# Nanobody variants against cytokinin riboside 5'-monophosphate phosphoribohydrolase

The target was cytokinin riboside 5'-monophosphate phosphoribohydrolase from a Rhodothermales bacterium.

Target sequence: MKEVAVYCASASDLAESYRQEARDLGVGLAASGLALVYGGGNVGLMGEIARSVHERGGYVAGYIPERLMAIEGRAYDVADELIVTQTMQERKRSIFGRADAFVVLAGGLGTLEEFLEVATLRKLGYHDKPIILINTGGFYNRLLDFFAHTETEGFSPSLEGLYAVVPDAARAVELLQSALFQADSPVSP

Starting nanobody, numbered sequentially along the chain: QVQLVESGGGLVRTGGSLRLSCAASGSFSGILITKWYRQAPGLQREWIATIGITGFATYASSVEGRFTGSRENEETVYLYLNNLEPEDTAVYYCEVKLIGGFGRYWGQGTQVTVSS

The two are predicted to dock like this:
């Protein structure tokens, strides 16, 4: 079974469009036979996607810091696997080593830190796994403009193929299926 | 299959204006980033503008204040060339990144000639 890491917000009370996108991604992962690997949380988008995967009979593996495991209601304790980690580095390393691809939903600093880490590692040749950014309602537009600026200024001269941007979960799942289940045979126009 | 076409070039007098167009057609989800370059005979290709997904634009110092980039829609980006000088004579190219994939695409170029 191929496994997909999802990075996303843990904040509560997010707009419905972000919550619906997380649920749609969970449905698409389960329907495609893809396991969810994530931060193990029960709150915010993390909880939304985990429940959505399970409602469709999918597989959920969570990596949760010991500190959060101790707080009632914070862990998705009905995950198929719930691994407690001692450090954030251990959590990130475990998710990274296990995942076959990475998908990024809307989020804040923690989500961005996770995205930038796997993007940087790919740039440096530590892995060749797909990285997909879901740009729900244009949430990441200003970040994407900044990335273009870093290329213009010469700080990021080789970003081709590093990550893909898609508008929604359905497009993300299509791209995952192509990248994970089909032999890569690039067709140039 | 995606095709990218620059247009709007031509012959113009010093001080004149042109509007260049970078238009994508075919099977794609939209333009993410557009970069404009130009190449004068015997010189290396020069970056001149970047237009991001929001329409935010940055410019090379050689054209700042005279050139303005704008995003018309998901398929078309413009570059307005104002107060043109003979030194602006070049073939102008756009390069785009597209939504839904990993690749970048180039057009064939459009000639701009500025007469004195």
């Amino acid at each position: 079974m191929k496994e997909v890491a999802v990075y996303c917000a843990s904040a509560s009370d997010l707009a419905e469009s972000y919550r619906q996108e997380a649920r749609d991604l969970g449905v698409g992962l389960a329907a495609s036979g893809l396991a969810l690997v994530y931060g193990g949380g029960n709150v915010g988008l993390m909880g939304e996607i985990a429940r959505s995967v399970h409602e469709r009979g999918g597989y959920v593996a969570g990596y949760i810091p010991e500190r959060l495991m101790a707080i009632e209601g914070r862990a998705y304790d009905v995950a198929d696997e719930l691994i407690v980690t001692q450090t954030m580095q251990e959590r990130k390393r475990s998710i990274f080593g296990r995942a076959d691809a990475f998908v990024v939903l809307a989020g804040g600093l923690g989500t961005l830190e996770e995205f930038l880490e796997v993007a940087t590692l790919r740039k440096l040749g530590y892995h060749d796994k797909p990285i997909i950014l879901i740009n729900t309602g244009g949430f990441y537009n200003r970040l994407l403009d900044f990335f273009a600026h870093t290329e213009t200024e010469g700080f990021s001269p080789s970003l081709e193929g590093l990550y893909a941007v898609v508008p929604d979960a359905a497009r993300a799942v299509e791209l995952l299926q192509s990248a994970l289940f089909q032999a890569d045979s690039p067709v140039s126009p | 299959q995606v095709q990218l076409v620059e247009s709007g070039g031509g012959l113009v007098r010093t001080g004149g204006s042109l509007r260049l167009s970078c238009a994508a057609s075919g099977s794609f989800s939209g333009i993410l980033i557009t970069k404009w370059y130009r190449q004068a005979p015997g010189l290396q290709r020069e970056w001149i503008a970047t237009i991001g997904i929001t329409g935010f634009a940055t410019y090379a110092s050689s054209v700042e204040g005279r050139f303005t980039g704008s995003r018309e829609n998901e398929e078309t980006v413009y570059l307005y060339l104002n107060n043109l000088e003979p030194e602006d004579t070049a073939v102008y190219y756009c390069e785009v990144k597209l939504i839904g994939g990993f690749g970048r695409y180039w057009g064939q170029g459009t000639q701009v000639t500025v007469s004195s």

All structures and binding effects described here were computed, and none was measured in the laboratory.

## I53->K and G100->L

In the starting design, the first baseline, CDR2 residue I53 lay against target N141 and L144, and its backbone hydrogen-bonded to D145. CDR3 residue G100 formed a main-chain hydrogen bond with target V165. Replacing both was computed to be unfavorable, and the variant was dropped. The model could not place it reliably, and either replacement may have been responsible.

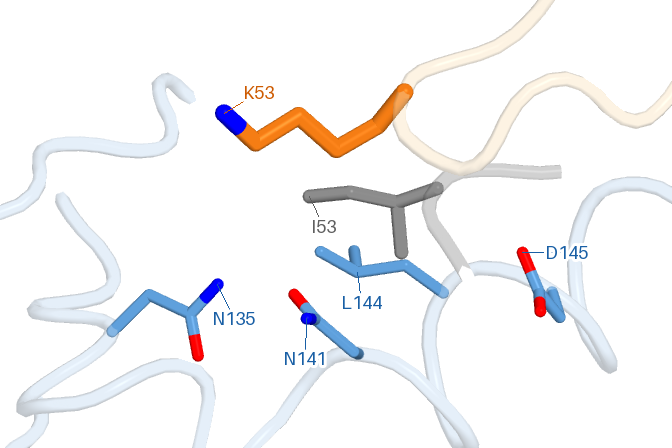
I53->K near target N141, L144 and D145, with the old side chain gray, the new one orange and target residues blue. The close-ups each come from a single predicted structure, whose polar contacts are dashed; the discussion ignores those that don't recur across predictions.

## K97->R and F102->W

In CDR3, K97 grazed target L159, while F102 contacted target G161, Y163, A164 and L175 and shared a backbone hydrogen bond with G161. The modelled interface improved, and this variant became the baseline. R97 formed a salt bridge with target E151 and rested against E160. W102 gave up G161 but added target P130, I131, I132 and V187. The larger ring probably filled this hydrophobic patch better, although its contribution could not be separated from the arginine's.

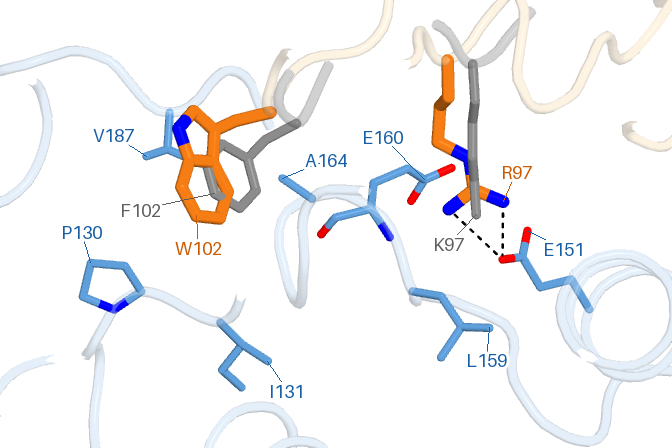
K97->R and F102->W with target P130, I131, E151, E160 and V187.

## G101->M

G101 in CDR3 made only marginal contact with target A164 and L175. Methionine was predicted to be harmless but no help, so glycine stayed. M101 merely brushed target A164 and R171, apparently burying little extra surface.

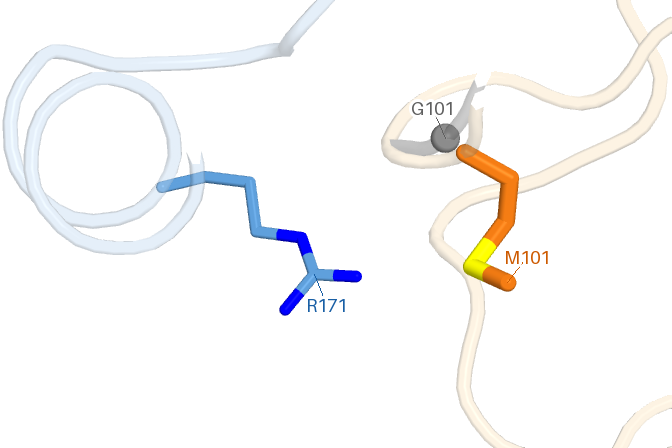
G101->M beside target R171.

## S29->I and I53->S

CDR1 residue S29 touched target P167 in the baseline, and I53 still lay on target N141 and L144. The pair of replacements was predicted to weaken binding and was discarded. No dependable pose emerged. Serine may have sacrificed useful nonpolar contact at position 53, but an effect of I29 could not be excluded.

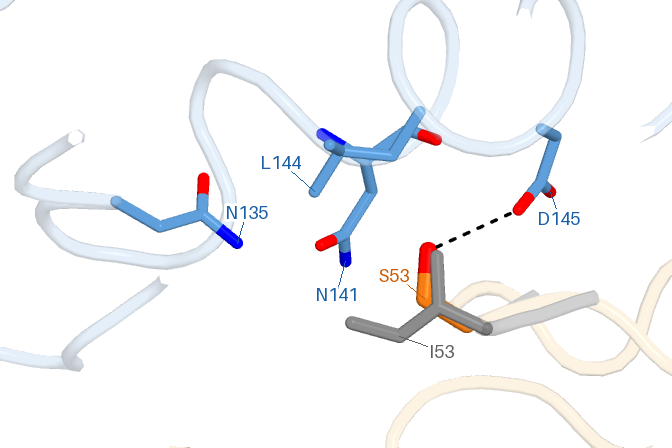
I53->S near target N141, L144 and D145.

## G52->K

G52 in CDR2 lightly touched D145 on a target helix. With lysine there, the nanobody was far less likely to bind, by the model, and the baseline stood. Its placement became uncertain. Despite the nearby acid, there was probably too little room for a long side chain.

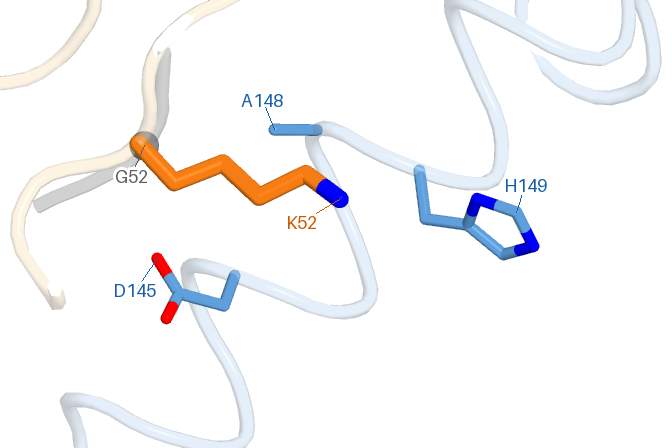
G52->K laid onto the earlier design's pose, with target D145, A148 and H149.

## W102->R

CDR3 residue W102 covered the patch that included target P130, I132, A164, L175 and V187. Arginine was computed to be strongly unfavorable and was rejected. The model found no convincing arrangement, plausibly because a charged group is a poor substitute for an aromatic ring on a largely nonpolar surface.

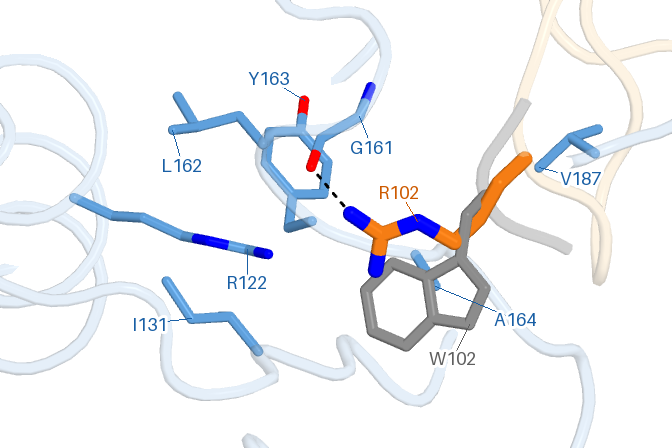
W102->R with target I131, Y163, A164 and V187.

## R104->S

R104 in CDR3 leaned on target E160 and formed a salt bridge with it. Serine was predicted to strengthen binding and was carried forward. S104 stayed against E160, hydrogen-bonding to it through both backbone and side chain. With binder K35 and R97 already serving this acidic region, another long cation may have been unnecessary.

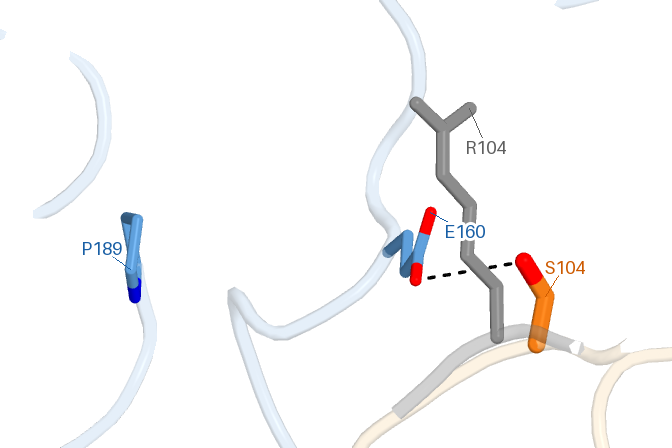
R104->S with target E160 and P189.

## T54->I

CDR2 residue T54 contacted target N141 and D145, with both side-chain and backbone hydrogen bonds to D145. The modelled interface deteriorated with isoleucine, so threonine remained. I54 touched target N141 and R142 and kept only the backbone bond, suggesting that the hydroxyl mattered. Elsewhere, binder K35 and F56 gained contacts, but the salt bridge from R97 to target E151 was among those lost.

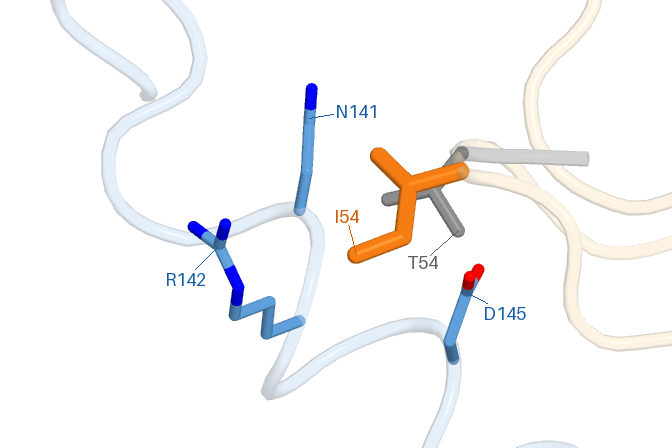
T54->I with target N141, R142 and D145.

## I53->R and T54->H

These CDR2 neighbors both touched target N141 and hydrogen-bonded to D145. Replacing them together was predicted to be very harmful, and neither replacement was kept. The variant had no reliable pose. Bulkier side chains may have disrupted the close fit against the helix, though their separate effects were unknown.

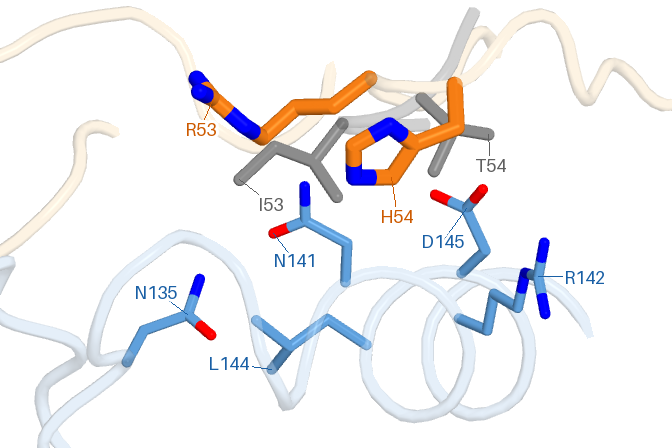
I53->R and T54->H laid onto the earlier design's pose, with target N141, R142, L144 and D145.

## T58->N

T58 in CDR2 only skimmed target H149 and T152. Asparagine was computed to be neutral and was not adopted. N58 settled against T152 but formed no hydrogen bond to the target, and the added contact seemed to count for little.

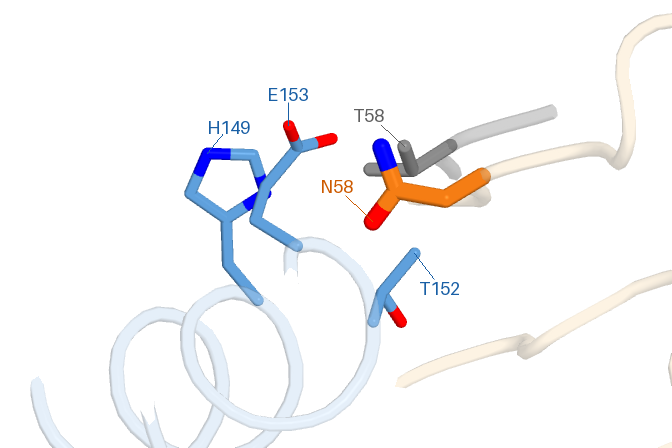
T58->N with target H149, T152 and E153.

## I33->V

I33 in CDR1 rested on target A148. Valine left predicted binding essentially unchanged, and the baseline was retained. V33 reached the same alanine, so the extra carbon of isoleucine appeared dispensable.

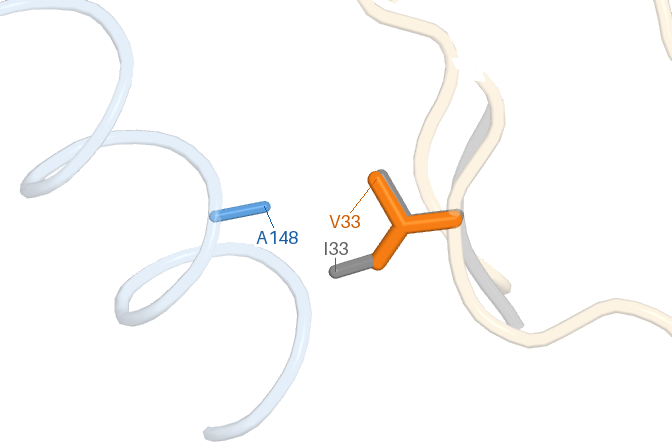
I33->V beside target A148.

## S104->Y

CDR3 residue S104 was hydrogen-bonded to target E160. The tyrosine variant was about as likely to bind, by the model, and serine stayed. Y104 instead contacted and hydrogen-bonded to target E151. Binder R97 lost E151 and E160 but gained a hydrogen bond to the backbone of target Y163. These exchanges apparently balanced out.

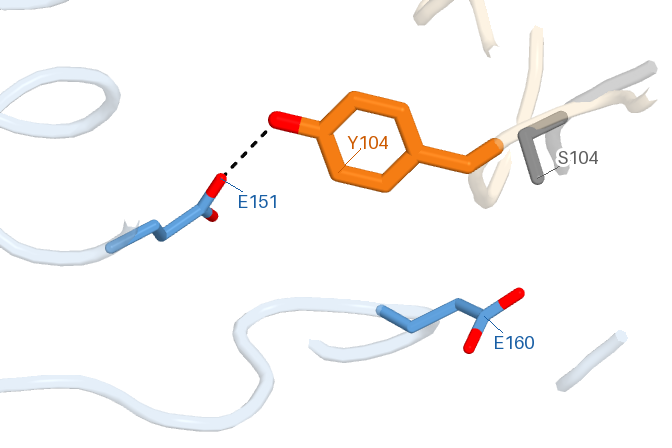
S104->Y with target E151 and E160.

## G100->A

G100 linked the CDR3 backbone to V165 on a target strand. Alanine was predicted to be harmful and was set aside. The hydrogen bond survived, but binder L32 lost contact with target L144, as did binder I99 with target V166. Even a methyl group may have shifted the loop, which would also fit the earlier variant containing leucine here.

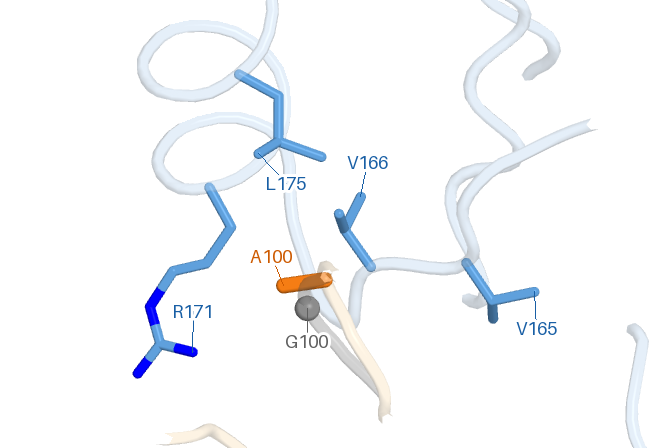
G100->A with target V165, V166, R171 and L175.

## T58->D

T58 in CDR2 still had only a glancing contact with target H149 and T152. Aspartate was computed to be favorable and entered the baseline. D58 hydrogen-bonded to both residues and lay against T152. Binder F56 gained contact with H149, while binder T50 lost its hydrogen bond to T152. Since the similarly sized asparagine had made no difference, the carboxylate was probably the useful feature, accepting hydrogen bonds from the histidine and threonine.

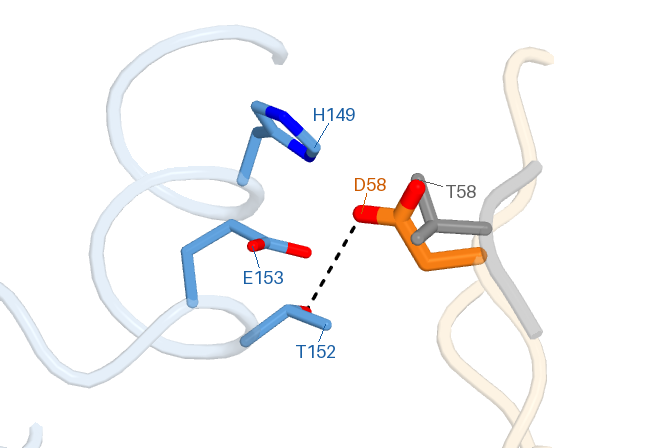
T58->D with target H149, T152 and E153.

## I99->Y

I99 in CDR3 lay against target V166. With tyrosine the modelled interface improved, giving a new baseline. Y99 spread across target V165, V166 and P167 and hydrogen-bonded to N135. Binder R97 also gained a salt bridge with target E160 and a hydrogen bond to Y163, although a few contacts elsewhere were lost. Tyrosine likely suited this site by pairing a broad ring with a polar tip.

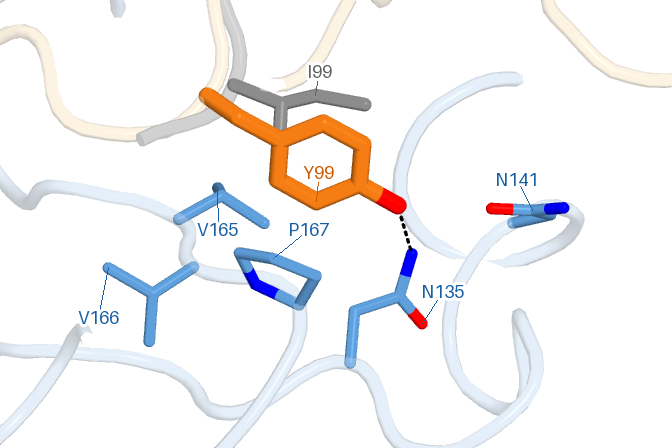
I99->Y with target N135, V165, V166 and P167.

## F56->V

CDR2 residue F56 contacted target D145 and H149. Valine made no clear difference to predicted binding and was not kept. V56 touched only D145, and binder D58 lost its hydrogen bond to target T152. New contacts from binder I33 and T54 to the same helix may have compensated.

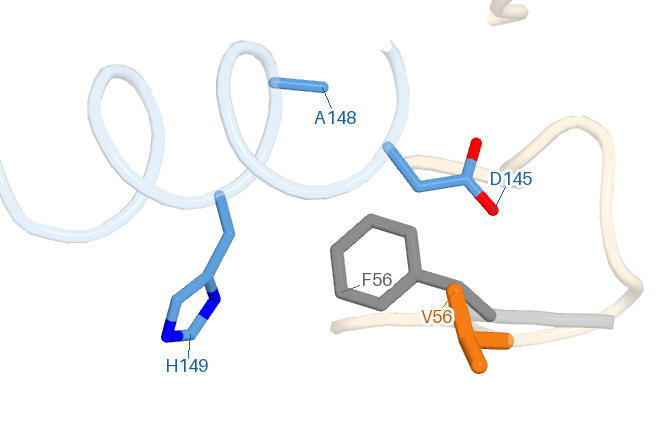
F56->V with target D145, A148 and H149.

## Final design and target preferences

The best design combined T58->D, K97->R, I99->Y, F102->W and R104->S. It had a confidently modelled interface and was far more likely to bind than the starting nanobody, by the model.

Final sequence: QVQLVESGGGLVRTGGSLRLSCAASGSFSGILITKWYRQAPGLQREWIATIGITGFADYASSVEGRFTGSRENEETVYLYLNNLEPEDTAVYYCEVRLYGGWGSYWGQGTQVTVSS

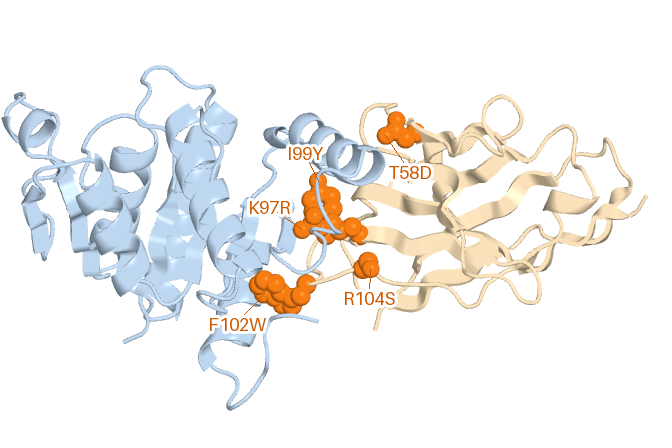
The whole final complex, with the target pale blue, the binder pale orange and side chains that differ from the start as orange spheres.

In CDR3, the predictions favored a large aromatic residue at binder position 102, over the hydrophobic patch around target P130, I132 and L175. They also favored tyrosine at 99, reaching target N135, and glycine at 100, pairing with the backbone of target V165. Binder K35 and R97 supplied positive charge for target E151 and E160, while an uncharged hydrogen-bonding residue, serine or tyrosine, sufficed at 104.

Along the target helix from N141 to T152, the predictions favored glycine at binder position 52, threonine at 54 for D145, and aspartate at 58 for H149 and T152. Isoleucine at 53 appeared worth keeping, although it was never replaced alone. Binder positions 33, 56 and 101 tolerated the replacements tried. The model argued against adding a side chain at 100 or removing the hydroxyl at 54, and most strongly against lysine at 52, arginine at 102 and the bulky arginine–histidine pair at 53 and 54.